Designing a Minibinder Against a Vibrio Universal Stress Protein

This site on a universal stress protein from Vibrio poses a mixed chemical problem. It combines a strand edge with open backbone hydrogen bonds, greasy side chains and scattered charges, and a 71-residue minibinder has to accommodate them together. All structures and binding outcomes here are model predictions rather than measurements.

Target sequence: MKYQHILVALELSEESQVLLQRASYMAKQHEAHVSFVHIDGSHGEIYPELVDIHNNPQQSPLHKETMDQLHGFEESFELPLKHFFVGTGDLADKLEATIGDNGIDLLICGHHHDFWSRIISYSKHLIHKSPVDILVVPINP

Starting binder: SRPRVIIILTDPDTGEEYTFTIPLTDEGGEPLSYSEIEAQAERAIEIAKELGVKQLPPLIEILSELLKAVN

A model of the two together, with the target as the first chain:
């Protein structure tokens, strides 16, 4: 069994480097594409869709400081990305469509209180519709 | 069959990895019941204890939140 496309769910922390290491390892083993996703927890701003900042580098859907951090993860990653999806708020429907449209079959995420709750809520919707595995990499405090 | 929740715990001192897999569907692709997923989670915790897994608290947290979500 080989994964074709790995999606890494990033948070704005150094702890996400563990996720990048796991994604690189698995992508090499499976000869898989790698994409990133970040759903920012900012409130008050509604962004209607995920923006692929890898293929649209002039778009800046989040504040500059946040965009700089996200591009830093992209620069530190040793493999080329296929996509880097960015959005705000509760984008569960958009994430589901994005996973299906891109043939993503593995989602890698860390364990933090807010992030895991979002991914788990998303996984509940996936049970009936999509053949995607969810790999959780707990990060030591 | 998919979807599955896969949890990898790494010993921070030795680099040893432990993998726990919680299927969410049966062989026919039908969703497992809450009690079936709960039994799988409890079994994973038992195995982790027997193996001496150091990251047991994170494992318990992840599995507890999974059970909340599928309930």
């Amino acid at each position: 069994m080989k994964y074709q496309h790995i999606l890494v769910a990033l948070e704005l922390s150094e702890e996400s480097q563990v996720l990048l290491q796991r994604a690189s390892y698995m992508a090499k083993q499976h000869e898989a594409h790698v994409s990133f996703v970040h759903i920012d927890g900012s409130h008050g701003e509604i962004y209607p869709e995920l923006v692929d900042i890898h293929n649209n580098p002039q778009q800046s859907p989040l504040h500059k400081e946040t965009m700089d951090q996200l591009h830093g993860f992209e620069e530190s990653f040793e493999l080329p990305l296929k996509h880097f999806f960015v959005g705000t708020g509760d984008l569960a429907d958009k994430l589901e469509a994005t996973i299906g449209d891109n043939g993503i079959d593995l989602l890698i995420c860390g364990h933090h209180h807010d992030f895991w709750s979002r991914i788990i809520s998303y996984s509940k919707h996936l049970i009936h519709k999509s053949p995607v595995d969810i790999l959780v990499v707990p990060i030591n405090p | 069959s998919r979807p599955r929740v896969i949890i990898i715990l790494t010993d921070p001192d030795t680099g040893e990895e432990y993998t726990f897999t919680i299927p969410l569907t049966d062989e026919g692709g039908e969703p497992l019941s809450y009690s079936e997923i709960e039994a799988q989670a409890e079994r994973a915790i038992e195995i982790a204890k027997e193996l001496g897994v150091k990251q047991l608290p994170p494992l318990i947290e992840i599995l507890s939140e999974l059970l909340k979500a599928v309930n």

The binder lays its first strand alongside the target's D133 to V136, while its second helix faces the target's H111, W116 and I120. Each mutant is built on, and compared with, the working design, the best one so far.

Problem: What do E17Q, in the binder's second strand, and L24S, in a loop, do together?

Solution: Predicted affinity falls steeply, and the model cannot place the binder reliably. E17 forms a salt bridge with target R22, and L24 rests against target I127. Losing either the charge or the nonpolar bulk could be responsible.

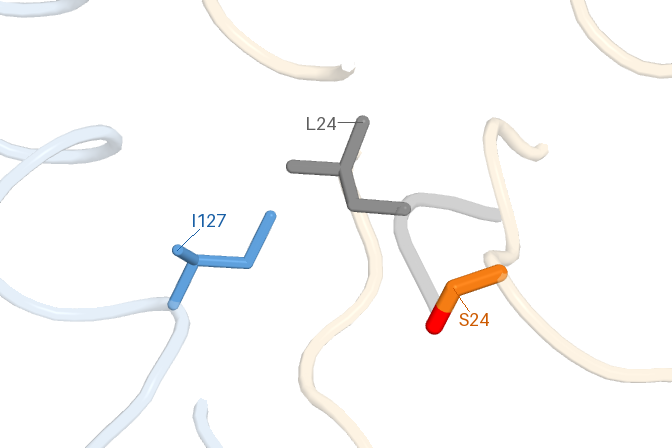
L24S beside target I127, with the old side chain gray, the new one orange and target residues blue. Here and below, any dashes link polar atoms that lie close in one sampled model; a bond that most other predictions lack is treated as absent in the text.

Problem: How does I8V, in the first strand, fare?

Solution: The mutant is about level by the score and is not kept. Valine gives up contact with target R22 but retains L135 and the backbone pairing with V136, so isoleucine's extra carbon appears dispensable.

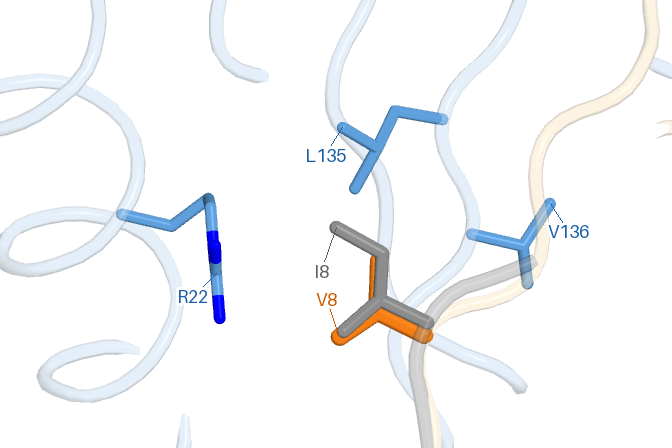
I8V with target R22, L135 and V136.

Problem: What follows from Q55Y in a loop plus I62N in the second helix?

Solution: The modelled interface deteriorates severely, leaving no dependable pose. Q55 only grazes the target, whereas I62 nestles among its H111, W116 and V136. A polar amide probably suits that greasy patch poorly, though the tyrosine may contribute.

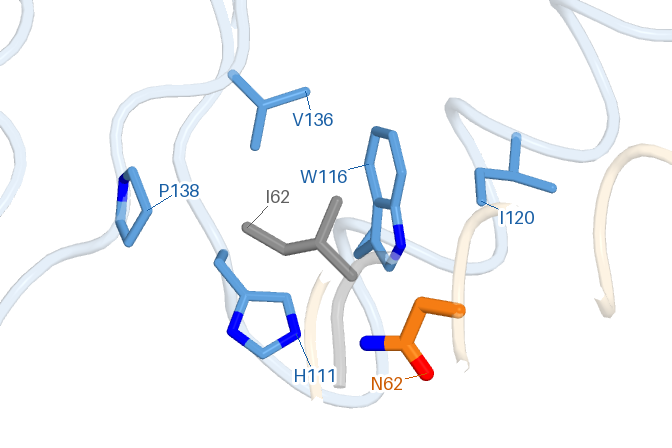
I62N, laid onto the earlier pose, with target H111, W116 and V136.

Problem: What about E65M and L66N, neighbors in the second helix?

Solution: This pair is far inferior by the score, and its placement is uncertain. E65 lies against target W116, and L66 brushes target I120. Asparagine is polar and a poor helix former, which may matter, but the changes cannot be separated.

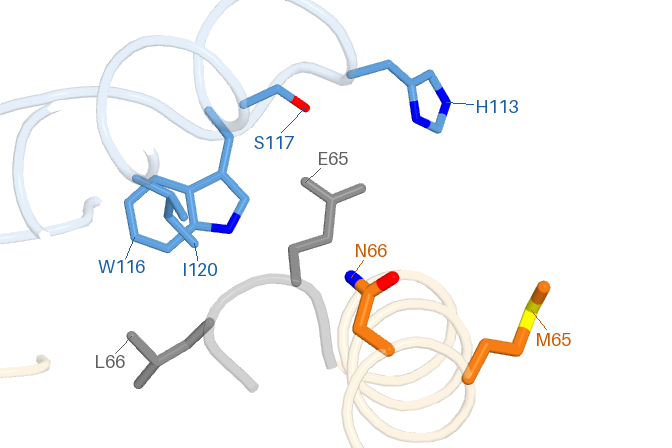
L66N and E65M, laid onto the earlier pose, with target W116 and I120.

Problem: Does I7L, in the first strand, make a difference?

Solution: Predicted affinity falls sharply, with no trustworthy pose. I7 only skims target V136 and P138, so its contacts do not explain this. Its branching near the backbone may help hold the strand in shape.

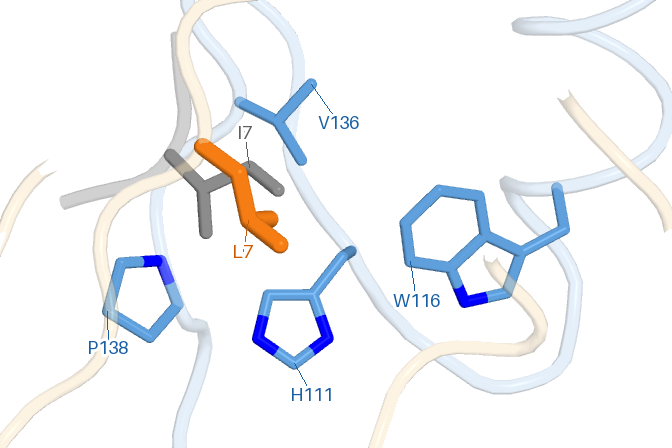
I7L with target V136 and P138.

Problem: What happens with R2K, near the N-terminus, and E17D?

Solution: The mutant is plainly inferior by the score. R2 forms salt bridges with target D105 and D133 and touches M1, Y3 and P131, while lysine merely grazes D133. D17 keeps the bridge to target R22, which also gains a hydrogen bond from binder T10, so losing arginine's broad charged tip seems the likelier cost.

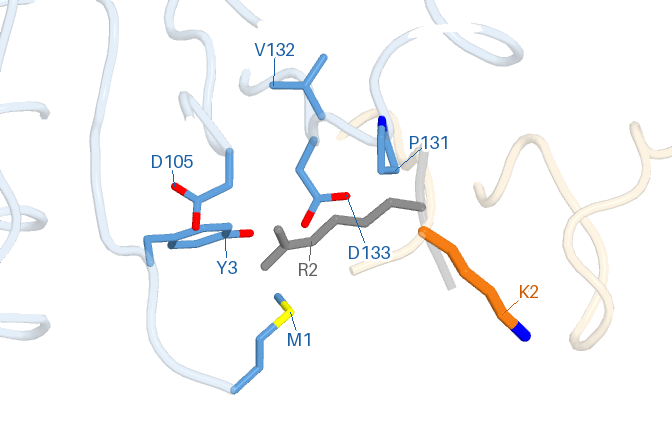
R2K with target Y3, D105, P131 and D133.

Problem: How is I6H, in the first strand, received?

Solution: The modelled interface deteriorates badly, and the binder has no settled position. I6 lies across target D133 and L135 while its backbone pairs with I134 and V136. A polar ring is probably a poor substitute there.

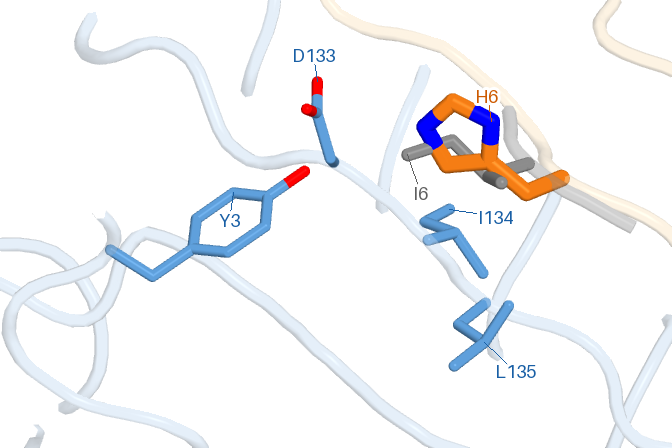
I6H with target D133, I134 and L135.

Problem: What is the effect of R2F with E17K?

Solution: Predicted affinity falls a long way. Phenylalanine forfeits the salt bridges to target D105 and D133, and K17 puts a positive charge beside target R22. Both changes plausibly hurt, since each spoils a charge match.

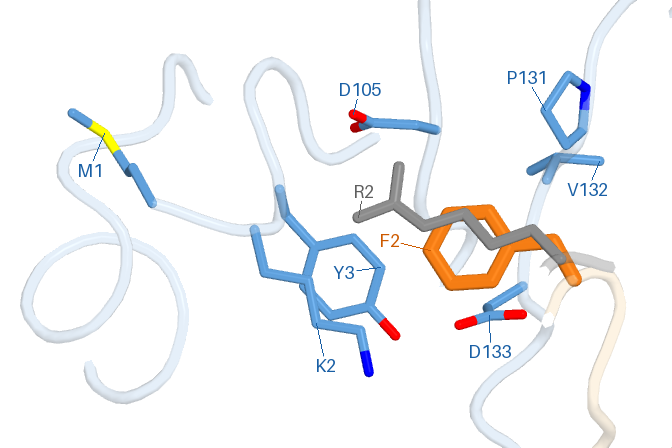
R2F with target D105, P131 and D133.

Problem: Where do R4Y, in the first strand, and N71D, at the C-terminus, lead?

Solution: The result is much inferior by the score, without a reliable pose. R4 makes a salt bridge to target D133 that tyrosine cannot supply. N71 hardly reaches target K124, so suspicion leans toward position 4.

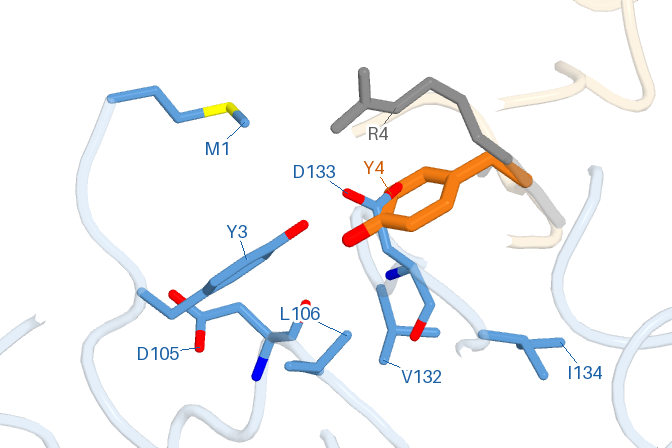
R4Y, laid onto the earlier pose, with target D133 and I134.

Problem: How do the adjacent strand changes I6Q and I7V fare?

Solution: The modelled interface deteriorates greatly, and no convincing pose emerges. Glutamine brings a polar end to where I6 meets target L135, a likely mismatch, although shortening I7 near target V136 may also count.

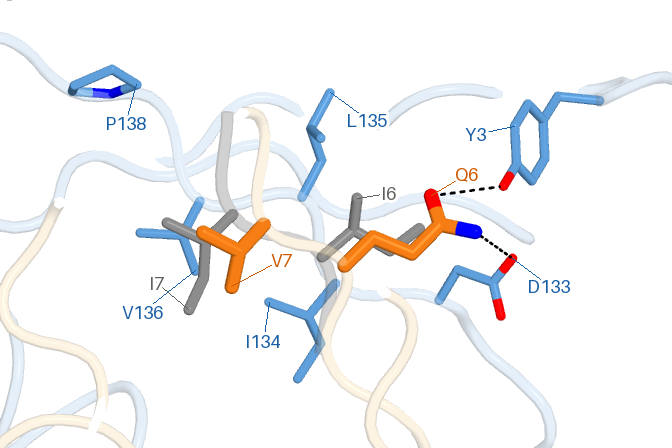
I6Q and I7V with target D133, L135, V136 and P138.

Problem: What does I6S do alone?

Solution: Predicted affinity falls heavily, and the model is unsure where the binder sits. Serine is small and polar, so it presumably cannot cover target D133 and L135 as isoleucine does.

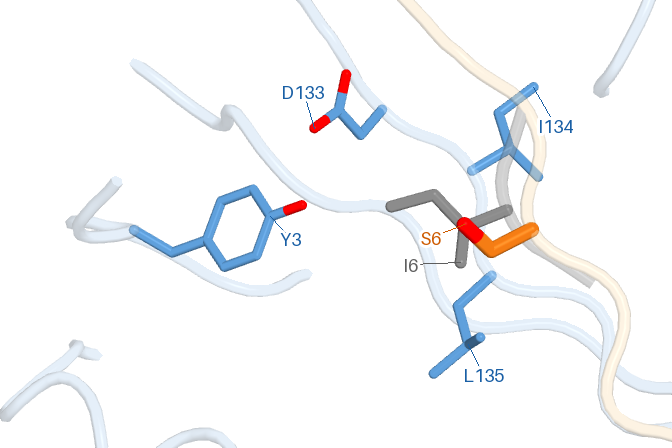
I6S with target D133, I134 and L135.

Problem: And R4F by itself?

Solution: It is far inferior by the score. Phenylalanine keeps the backbone hydrogen bonds to target D133 and I134 but loses the D133 salt bridge, and binder R2 loses contacts with target Y3, D105 and D133. With R4Y, this suggests that position 4 needs its charge.

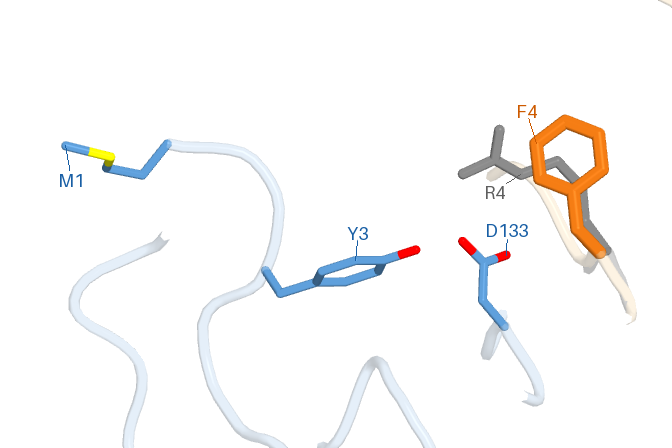
R4F with target M1, Y3 and D133.

Problem: What comes of P3A in the N-terminal loop and P58T in the second helix?

Solution: Predicted affinity clearly rises, and this becomes the working design. P3 leans on target I127, which alanine only brushes, along with V132 and D133. T58 meets target P138 as proline does, while binder R2 sheds contacts with target Y3, D105 and D133. The contacts do not explain the gain; removing either proline may let the backbone settle better.

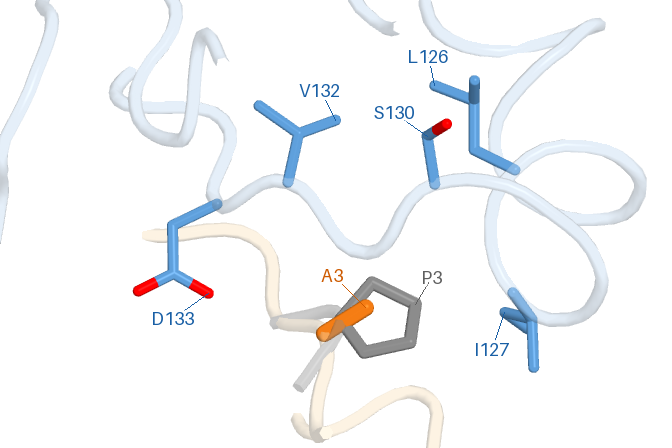
P3A with target I127, V132 and D133.

Problem: What does the loop change T25V do?

Solution: The modelled interface plainly improves, and V25 joins A3 and T58 in the working design. Both threonine and valine contact target I127, but a methyl in place of the hydroxyl probably suits that nonpolar partner better. Elsewhere, binder A3 gains a backbone hydrogen bond to target D133 and I62 gains contact with target V136, while E61 slips from target H111.

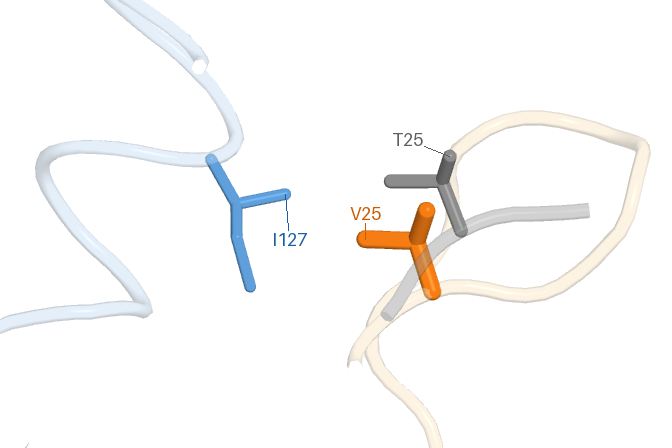
T25V with target I127.

Problem: How does I6S fare on this background, alongside L66D in the second helix?

Solution: Predicted affinity falls drastically, with no credible pose. Serine again removes the bulk over target L135, and aspartate puts a charge where L66 now touches target I120. Since I6S is damaging alone, L66D's share is unknown.

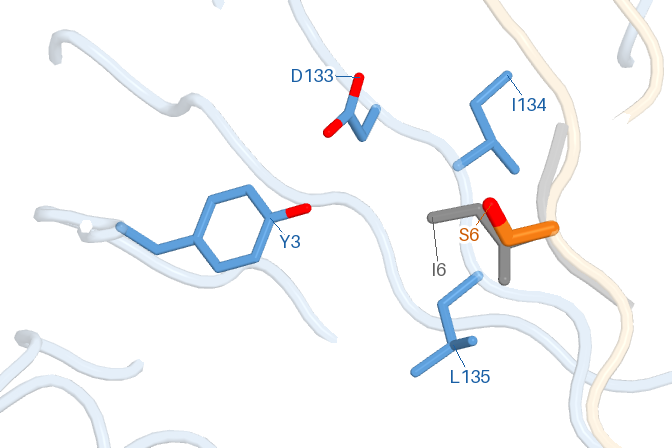
I6S with target D133, I134 and L135.

Problem: What about I6V?

Solution: The mutant is markedly inferior by the score. Valine keeps the backbone pairing and target L135 but loses D133. Binder I62 also leaves target V136, although E61 regains target H111. Being nonpolar is apparently not enough, and length seems to matter too.

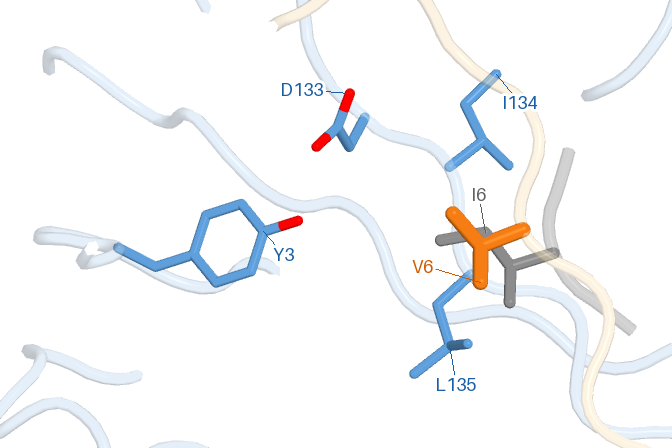
I6V with target D133, I134 and L135.

Problem: What happens when I6V is paired with E61D in the second helix?

Solution: The modelled interface deteriorates sharply. D61 makes a hydrogen bond to target H111, which E61 only skims, but V6 again misses target D133. The new bond evidently does not make up for the shorter side chain.

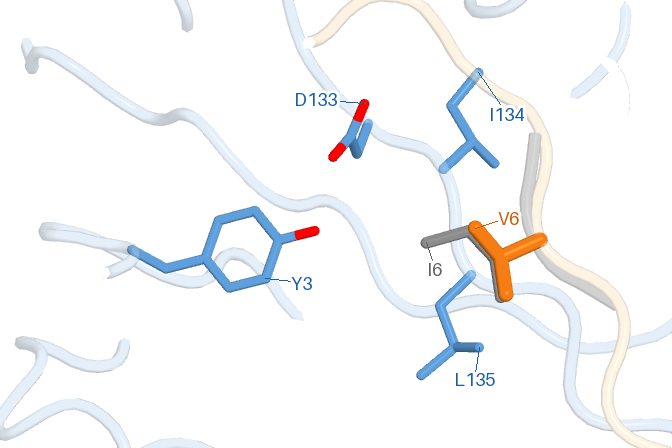
I6V with target D133, I134 and L135.

Problem: How does I6M compare?

Solution: Predicted affinity is essentially unchanged, so I6 stays. Methionine preserves the backbone pairing and the contacts with target D133 and L135, and binder E65 adds a hydrogen bond to target W116. This fits a need for both reach and nonpolar character at position 6.

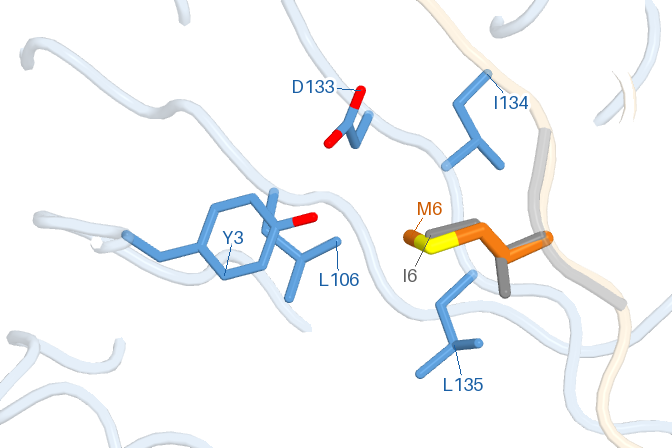
I6M with target D133, I134 and L135.

The best design overall carries P3A, T25V and P58T. It is far superior to the start by the score, and its interface is predicted with confidence.

Final binder: SRARVIIILTDPDTGEEYTFTIPLVDEGGEPLSYSEIEAQAERAIEIAKELGVKQLPTLIEILSELLKAVN

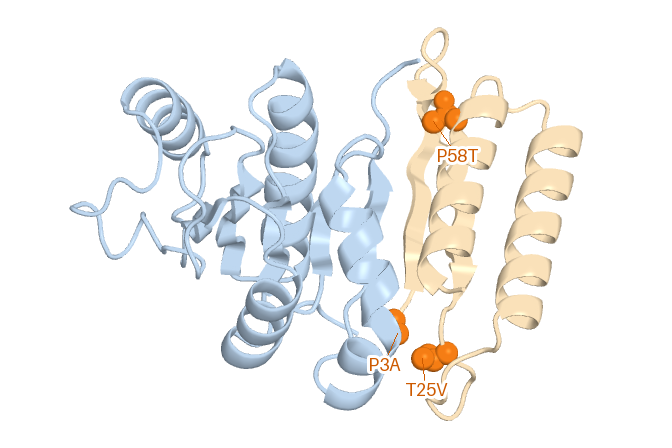
The final complex, with the target pale blue, the binder pale orange and the changed side chains as orange spheres.

The predictions favor a binder whose first strand pairs with target I134 and V136 through positions 4, 6 and 8. Position 6 wants isoleucine or methionine, long and nonpolar enough to span target D133 and L135; valine and polar residues are best avoided. Position 8 tolerates valine, while position 7 prefers isoleucine to leucine.

Around that strand, the model favors arginine at position 4, rather than an aromatic ring, against target D133. Paired changes also point to arginine at position 2 for target D105 and an acid at position 17 for target R22.

Target I127 is best met by valine at position 25, and alanine at 3 with threonine at 58 is preferred to the two prolines. In the helix, I62 and L66 cover the target's W116, V136 and I120. Polar replacements there appear only in paired changes, but all fare poorly, so the predictions favor keeping both positions nonpolar.